Biochemist: The target is an LD-carboxypeptidase N-terminal domain-containing protein from Burkholderiaceae.

Target sequence: MIELMDPTREIEGGQAAYAPRPASLAGKRVALIENTKYNSDNILKRIGDLLVRDYGAASYKIYRKRYSSVPAHEEILRDVQENCDVMVAGVGDCGSCSSGSVLDGILLEMRNIPSASIITHLFKNTGRAMARQWGDPDYRFLIMEHPIANLPDDLLQQRAETIVGQVVELLLTDPIELRKAA

Starting minibinder: GNHMTAEELDAEEERLLAQNDKAVRRFKKLLRQFEKNNTPEVQKQMAKVFKRWDKLDLKLYRVDIKRQQ

Structural biologist: Every structure and change in binding here is computed, not measured.

Biochemist: What does Phe27 to Leu do in the binder's first helix?

Structural biologist: Predicted affinity decreases. Phe27 packs against the target's Leu103 and Met130, and with leucine no reliable pose emerges. Leucine is also hydrophobic, but may be too small to replace the ring.

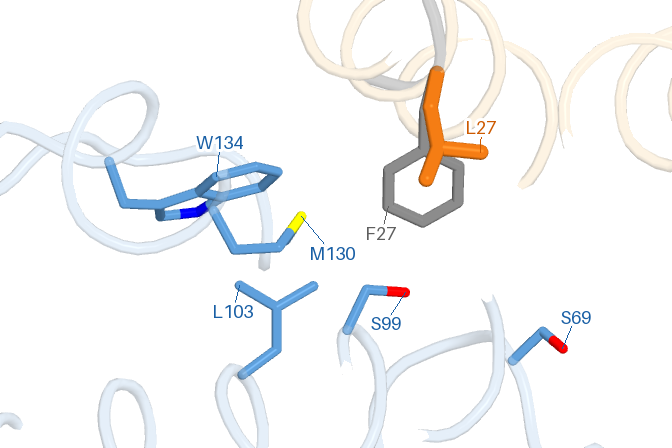
Phe27 to Leu, overlaid on the earlier pose near target Leu103 and Met130, with the old side chain gray, the new orange and target residues blue. Here and below, any dashes link polar atoms that lie close in one sampled model; the text follows the consensus of the predictions, so the two can differ.

Biochemist: And Leu31 to Glu, one turn along?

Structural biologist: It is predicted to bind worse. Leu31 rests on the target's Thr8, Val70, Pro71 and Trp134, a largely nonpolar patch where burying a charge is probably costly. The variant's placement is uncertain.

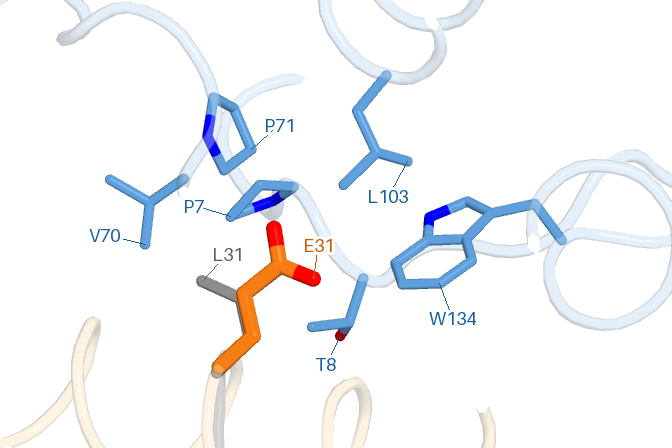
Leu31 to Glu, overlaid on the earlier pose near target Val70 and Trp134.

Biochemist: What about Leu31 to Val?

Structural biologist: The calculation disfavors it and cannot place the binder confidently. Valine is nonpolar but shorter, and less suited to helices, so hydrophobicity alone seems insufficient.

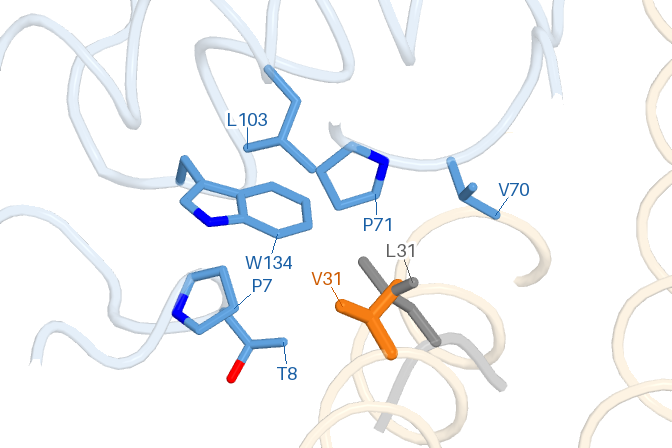
Leu31 to Val beside target Val70, Pro71 and Trp134.

Biochemist: How does Phe27 to Ala fare?

Structural biologist: Predicted affinity falls, with no dependable pose. A methyl group presumably cannot cover the target's Leu103 and Met130, consistent with a need for bulk.

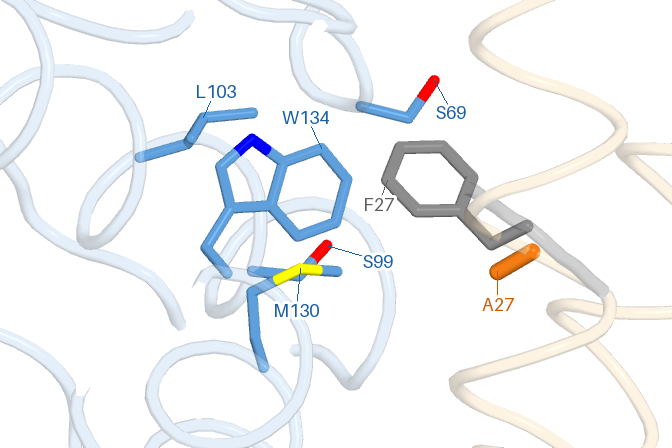
Phe27 to Ala beside target Leu103 and Met130.

Biochemist: On the second helix, what of Asp54 to Ser, Asp57 to Glu and Tyr61 to Thr together?

Structural biologist: The combination is disfavored. In the template, the best design so far, Asp54 hydrogen-bonds to the backbone of target Gly95, Asp57 touches target Phe123 and hydrogen-bonds to Thr126, and Tyr61 lies against target Leu122. The new pose is uncertain, and no single mutation can be blamed.

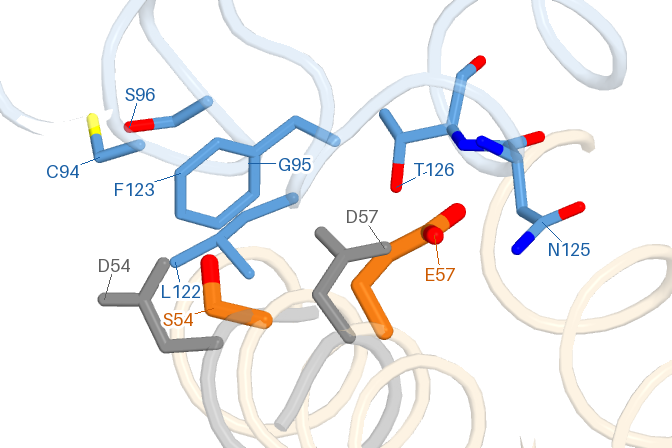
Asp54 to Ser and Asp57 to Glu, overlaid on the earlier pose near target Gly95, Phe123 and Thr126.

Biochemist: And Lys28 to Tyr, on the first helix?

Structural biologist: That variant is predicted to bind worse. Lys28 packs on the target's Thr8 and Trp134, forms a salt bridge with its Glu10 and hydrogen-bonds to its Gln133 backbone. Tyrosine yields no trustworthy pose, perhaps because it lacks lysine's charge and flexibility.

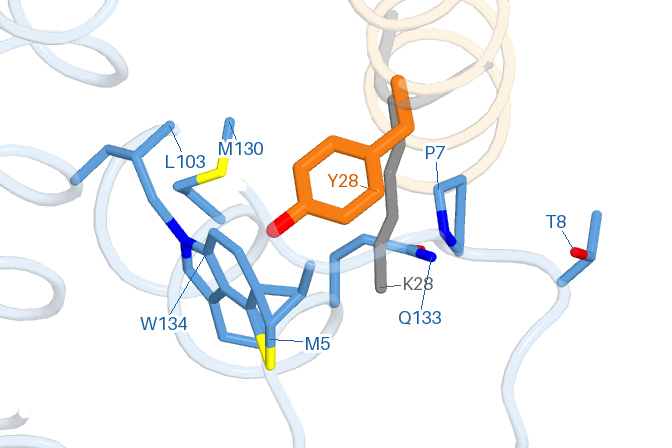
Lys28 to Tyr beside target Thr8, Gln133 and Trp134.

Biochemist: Suppose Leu31 to Glu comes with Phe34 to Tyr and Glu35 to Phe?

Structural biologist: Predicted affinity decreases, and the binder's position is unclear. In the template, Phe34 packs on target Tyr67 and Val70, and Glu35 on target Pro7. Glu31 is already disfavored alone, so this says little about the other two.

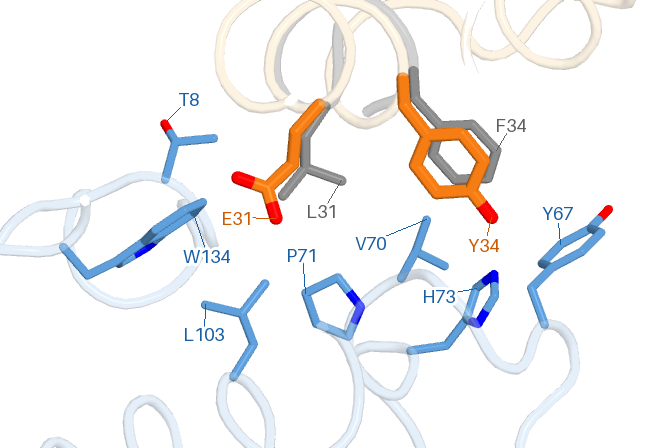
Leu31 to Glu and Phe34 to Tyr, overlaid on the earlier pose near target Tyr67, Val70 and Trp134.

Biochemist: What happens with Trp53 to Phe, on the second helix?

Structural biologist: It is predicted to bind far better and becomes the template. Tryptophan contacts the target's Gly95, Ser96, Ser99 and Met130, whereas phenylalanine contacts Gly95 and Thr126. The binder's Asp57 also gains a hydrogen bond to the Thr126 backbone. The smaller ring may let this helix settle more comfortably.

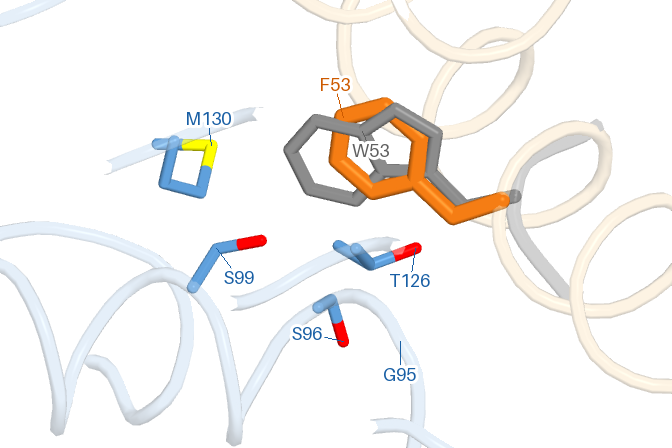
Trp53 to Phe among target Gly95, Ser96, Thr126 and Met130.

Biochemist: And its neighbor, Asp54 to His?

Structural biologist: The calculation disfavors it. Histidine packs on target Phe123 but gives up the hydrogen bond to the target's Gly95 backbone, apparently a poor exchange.

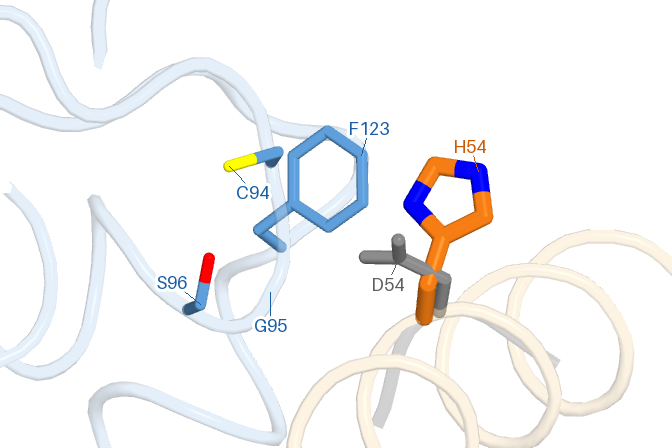
Asp54 to His beside target Gly95 and Phe123.

Biochemist: How about Glu35 to Ala, on the first helix?

Structural biologist: Predicted affinity drops sharply. Both side chains pack on target Pro7, so the contacts don't explain the loss.

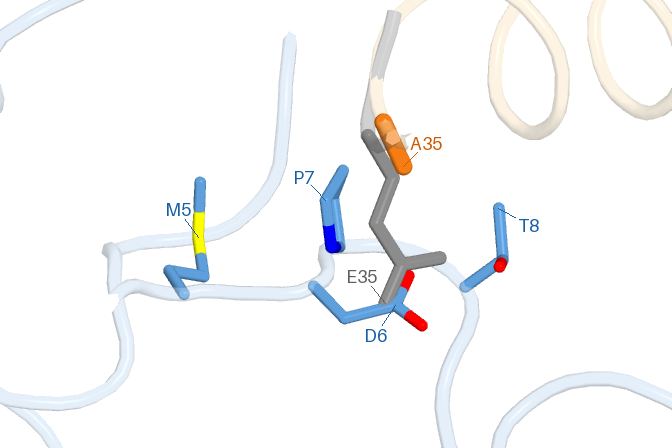
Glu35 to Ala beside target Pro7.

Biochemist: What does Leu31 to His give?

Structural biologist: A design predicted to bind far worse, with no convincing pose. In this template, leucine touches target Pro7 as well as Thr8, Val70, Pro71 and Trp134. A rigid, polar ring probably suits that patch badly.

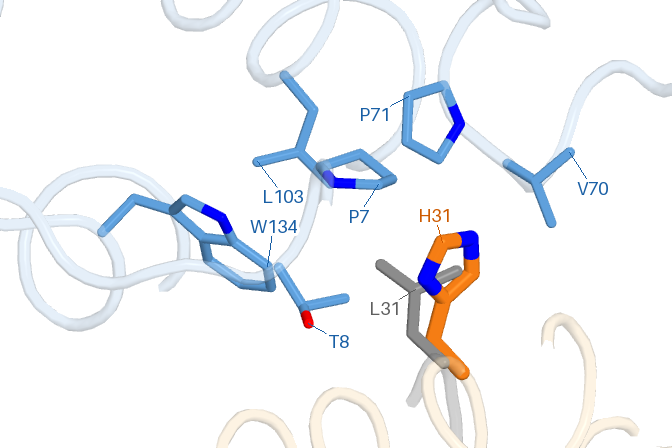
Leu31 to His beside target Pro7, Val70 and Trp134.

Biochemist: And Phe50 to Arg, on the second helix?

Structural biologist: It is strongly disfavored. Phenylalanine lies against the target's Ser69 and Ser96, while arginine keeps only Ser96. The binder's Phe53 picks up Ser96, but its Phe27 loses target Leu103. A long, positive side chain may fit poorly here.

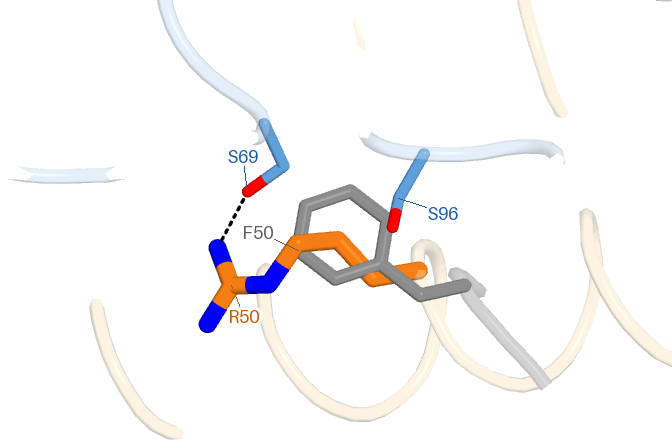
Phe50 to Arg beside target Ser69 and Ser96.

Biochemist: What about Leu31 to Gly?

Structural biologist: Predicted affinity decreases greatly, and the pose is unreliable. Glycine leaves nothing to pack against target Val70 and Trp134, and may loosen the helix.

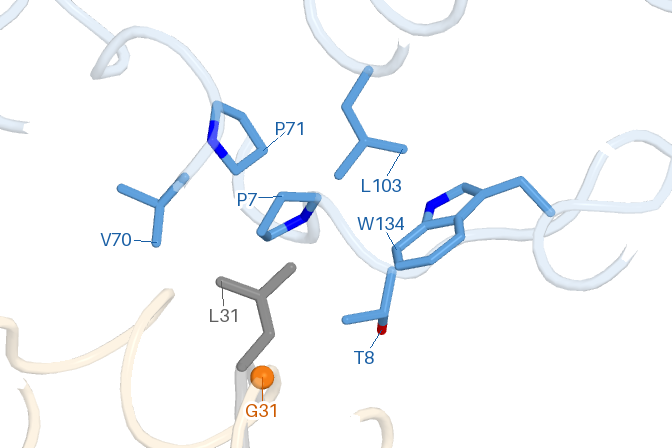
Leu31 to Gly, overlaid on the earlier pose near target Val70 and Trp134.

Biochemist: And Asn20 to Gly, earlier in that helix?

Structural biologist: This one is favored and becomes the template. Asn20 hydrogen-bonds to the target's Asn125 and Thr126 in the starting design, but with Phe53 present it only grazes them and Ala129. Glycine just brushes Ala129. Shedding a poorly engaged polar group may help, though the contacts offer little explanation.

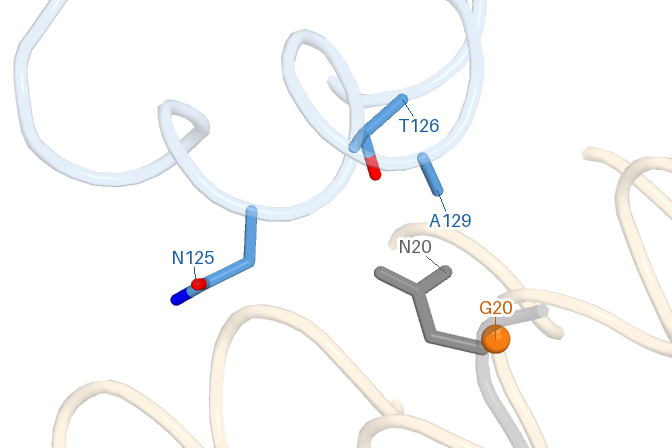
Asn20 to Gly beside target Asn125, Thr126 and Ala129.

Biochemist: How do Arg32 to Lys, Phe50 to Asp and Asp54 to His fare together?

Structural biologist: They are disfavored. Lys32 keeps arginine's packing on target Thr8 but not its hydrogen bond. Asp50 loses target Ser69 and hydrogen-bonds to the Ser96 side chain and backbone. His54 forfeits the bond to target Gly95 and scarcely reaches Phe123. Elsewhere, the binder's Glu35 approaches the like-charged target Asp6, and its Phe27 trades target Leu103 and Trp134 for Ser69. His54, disfavored alone, is a plausible contributor.

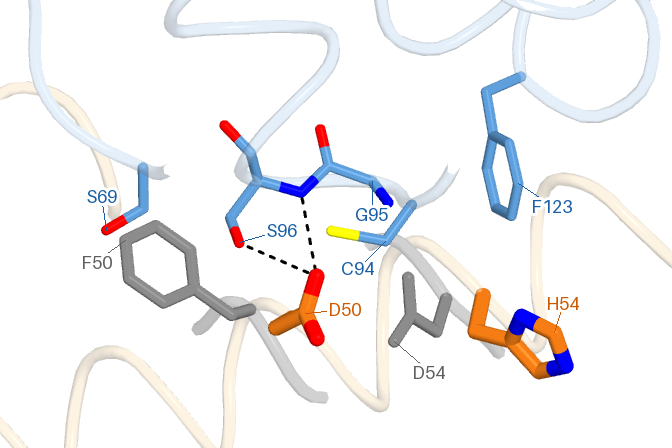
Phe50 to Asp and Asp54 to His beside target Gly95, Ser96 and Phe123.

Biochemist: And Val24 to Ala, on the first helix, with Arg32 to Lys and Phe50 to Asp?

Structural biologist: Predicted affinity increases, and all three enter the template. Ala24 keeps valine's contacts with target Ala129, Met130 and Gln133. Lys32 leaves target Thr8 for a salt bridge with Glu10, and Asp50 again hydrogen-bonds to target Ser96.

Packing shifts too. The binder's Phe27 exchanges target Leu103 and Trp134 for Ser96, its Leu31 loses target Pro71, and its Lys28 and Tyr61 gain packing on target Gln133 and His121, respectively. Compared with the previous trial, Asp54 is retained and Ala24 is new, so no one mutation earns the credit.

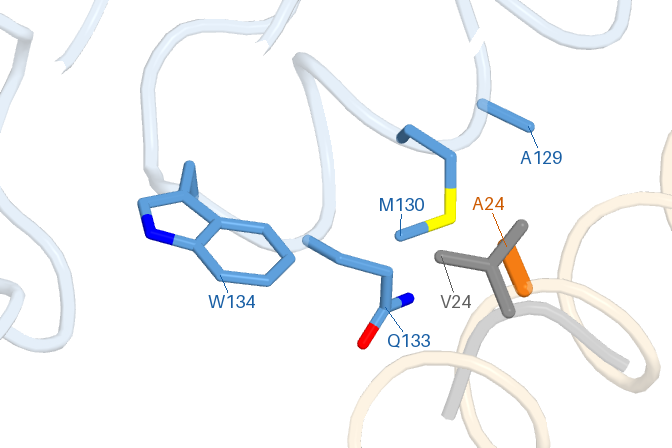
Val24 to Ala beside target Ala129, Met130 and Gln133.

Biochemist: What does Phe34 to Leu do?

Structural biologist: It is predicted to bind worse. The ring packs on target Tyr67 and Val70, whereas leucine hardly reaches Val70. The binder's Leu31 regains target Pro71, but its Ala24 loses target Met130. Spanning this loop seems to take the larger, flat side chain.

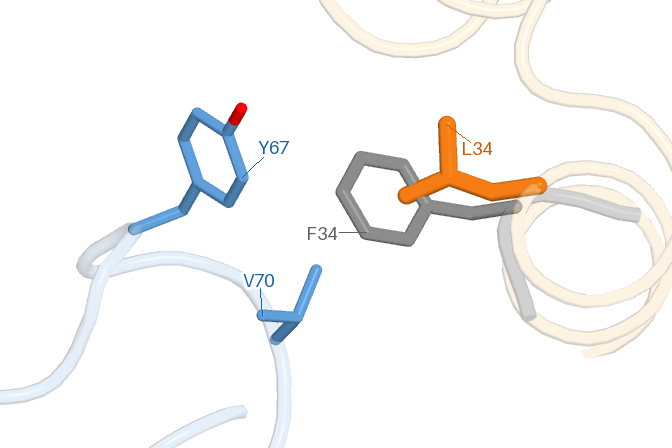
Phe34 to Leu beside target Tyr67 and Val70.

Biochemist: Which design comes out best overall?

Structural biologist: The one carrying Asn20 to Gly, Val24 to Ala, Arg32 to Lys, Phe50 to Asp and Trp53 to Phe. It is predicted to bind far better than the start, with a confidently modelled interface.

Its sequence: GNHMTAEELDAEEERLLAQGDKAARRFKKLLKQFEKNNTPEVQKQMAKVDKRFDKLDLKLYRVDIKRQQ

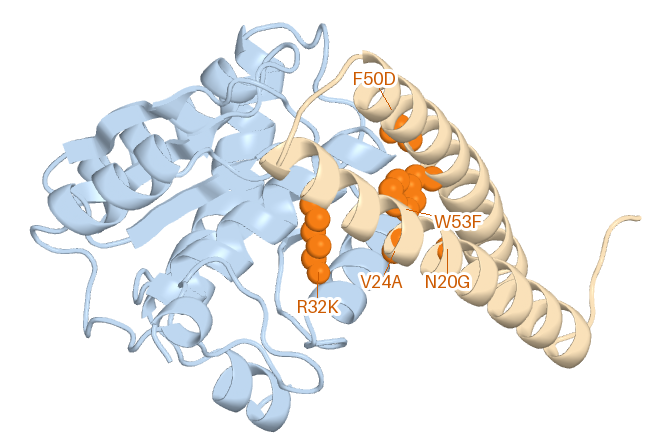
The final complex, with the target pale blue, the binder pale orange and side chains that differ from the start as orange spheres.

Biochemist: So what does this target want from a binder?

Structural biologist: On the binder's first helix, the predictions favor hydrophobic side chains of the right size: Phe27 against target Met130, Leu31 against Val70 and Trp134, and Phe34 against Tyr67 and Val70. They also favor Lys28, paired with target Glu10, keeping Glu35, and glycine over asparagine at 20.

On the second helix, they favor Phe53 over tryptophan, with Asp54 hydrogen-bonding to target Gly95. Ala24, Lys32 and Asp50 are supported only as a set. The binder's Asp57 bonds to target Thr126, and its Asp21 and Asp64 form salt bridges with target Arg132 and Lys124, but none is tested alone.

The calculations argue against shrinking positions 27, 31 or 34, polar groups at 31, tyrosine at 28, alanine at 35, arginine at 50 and histidine at 54.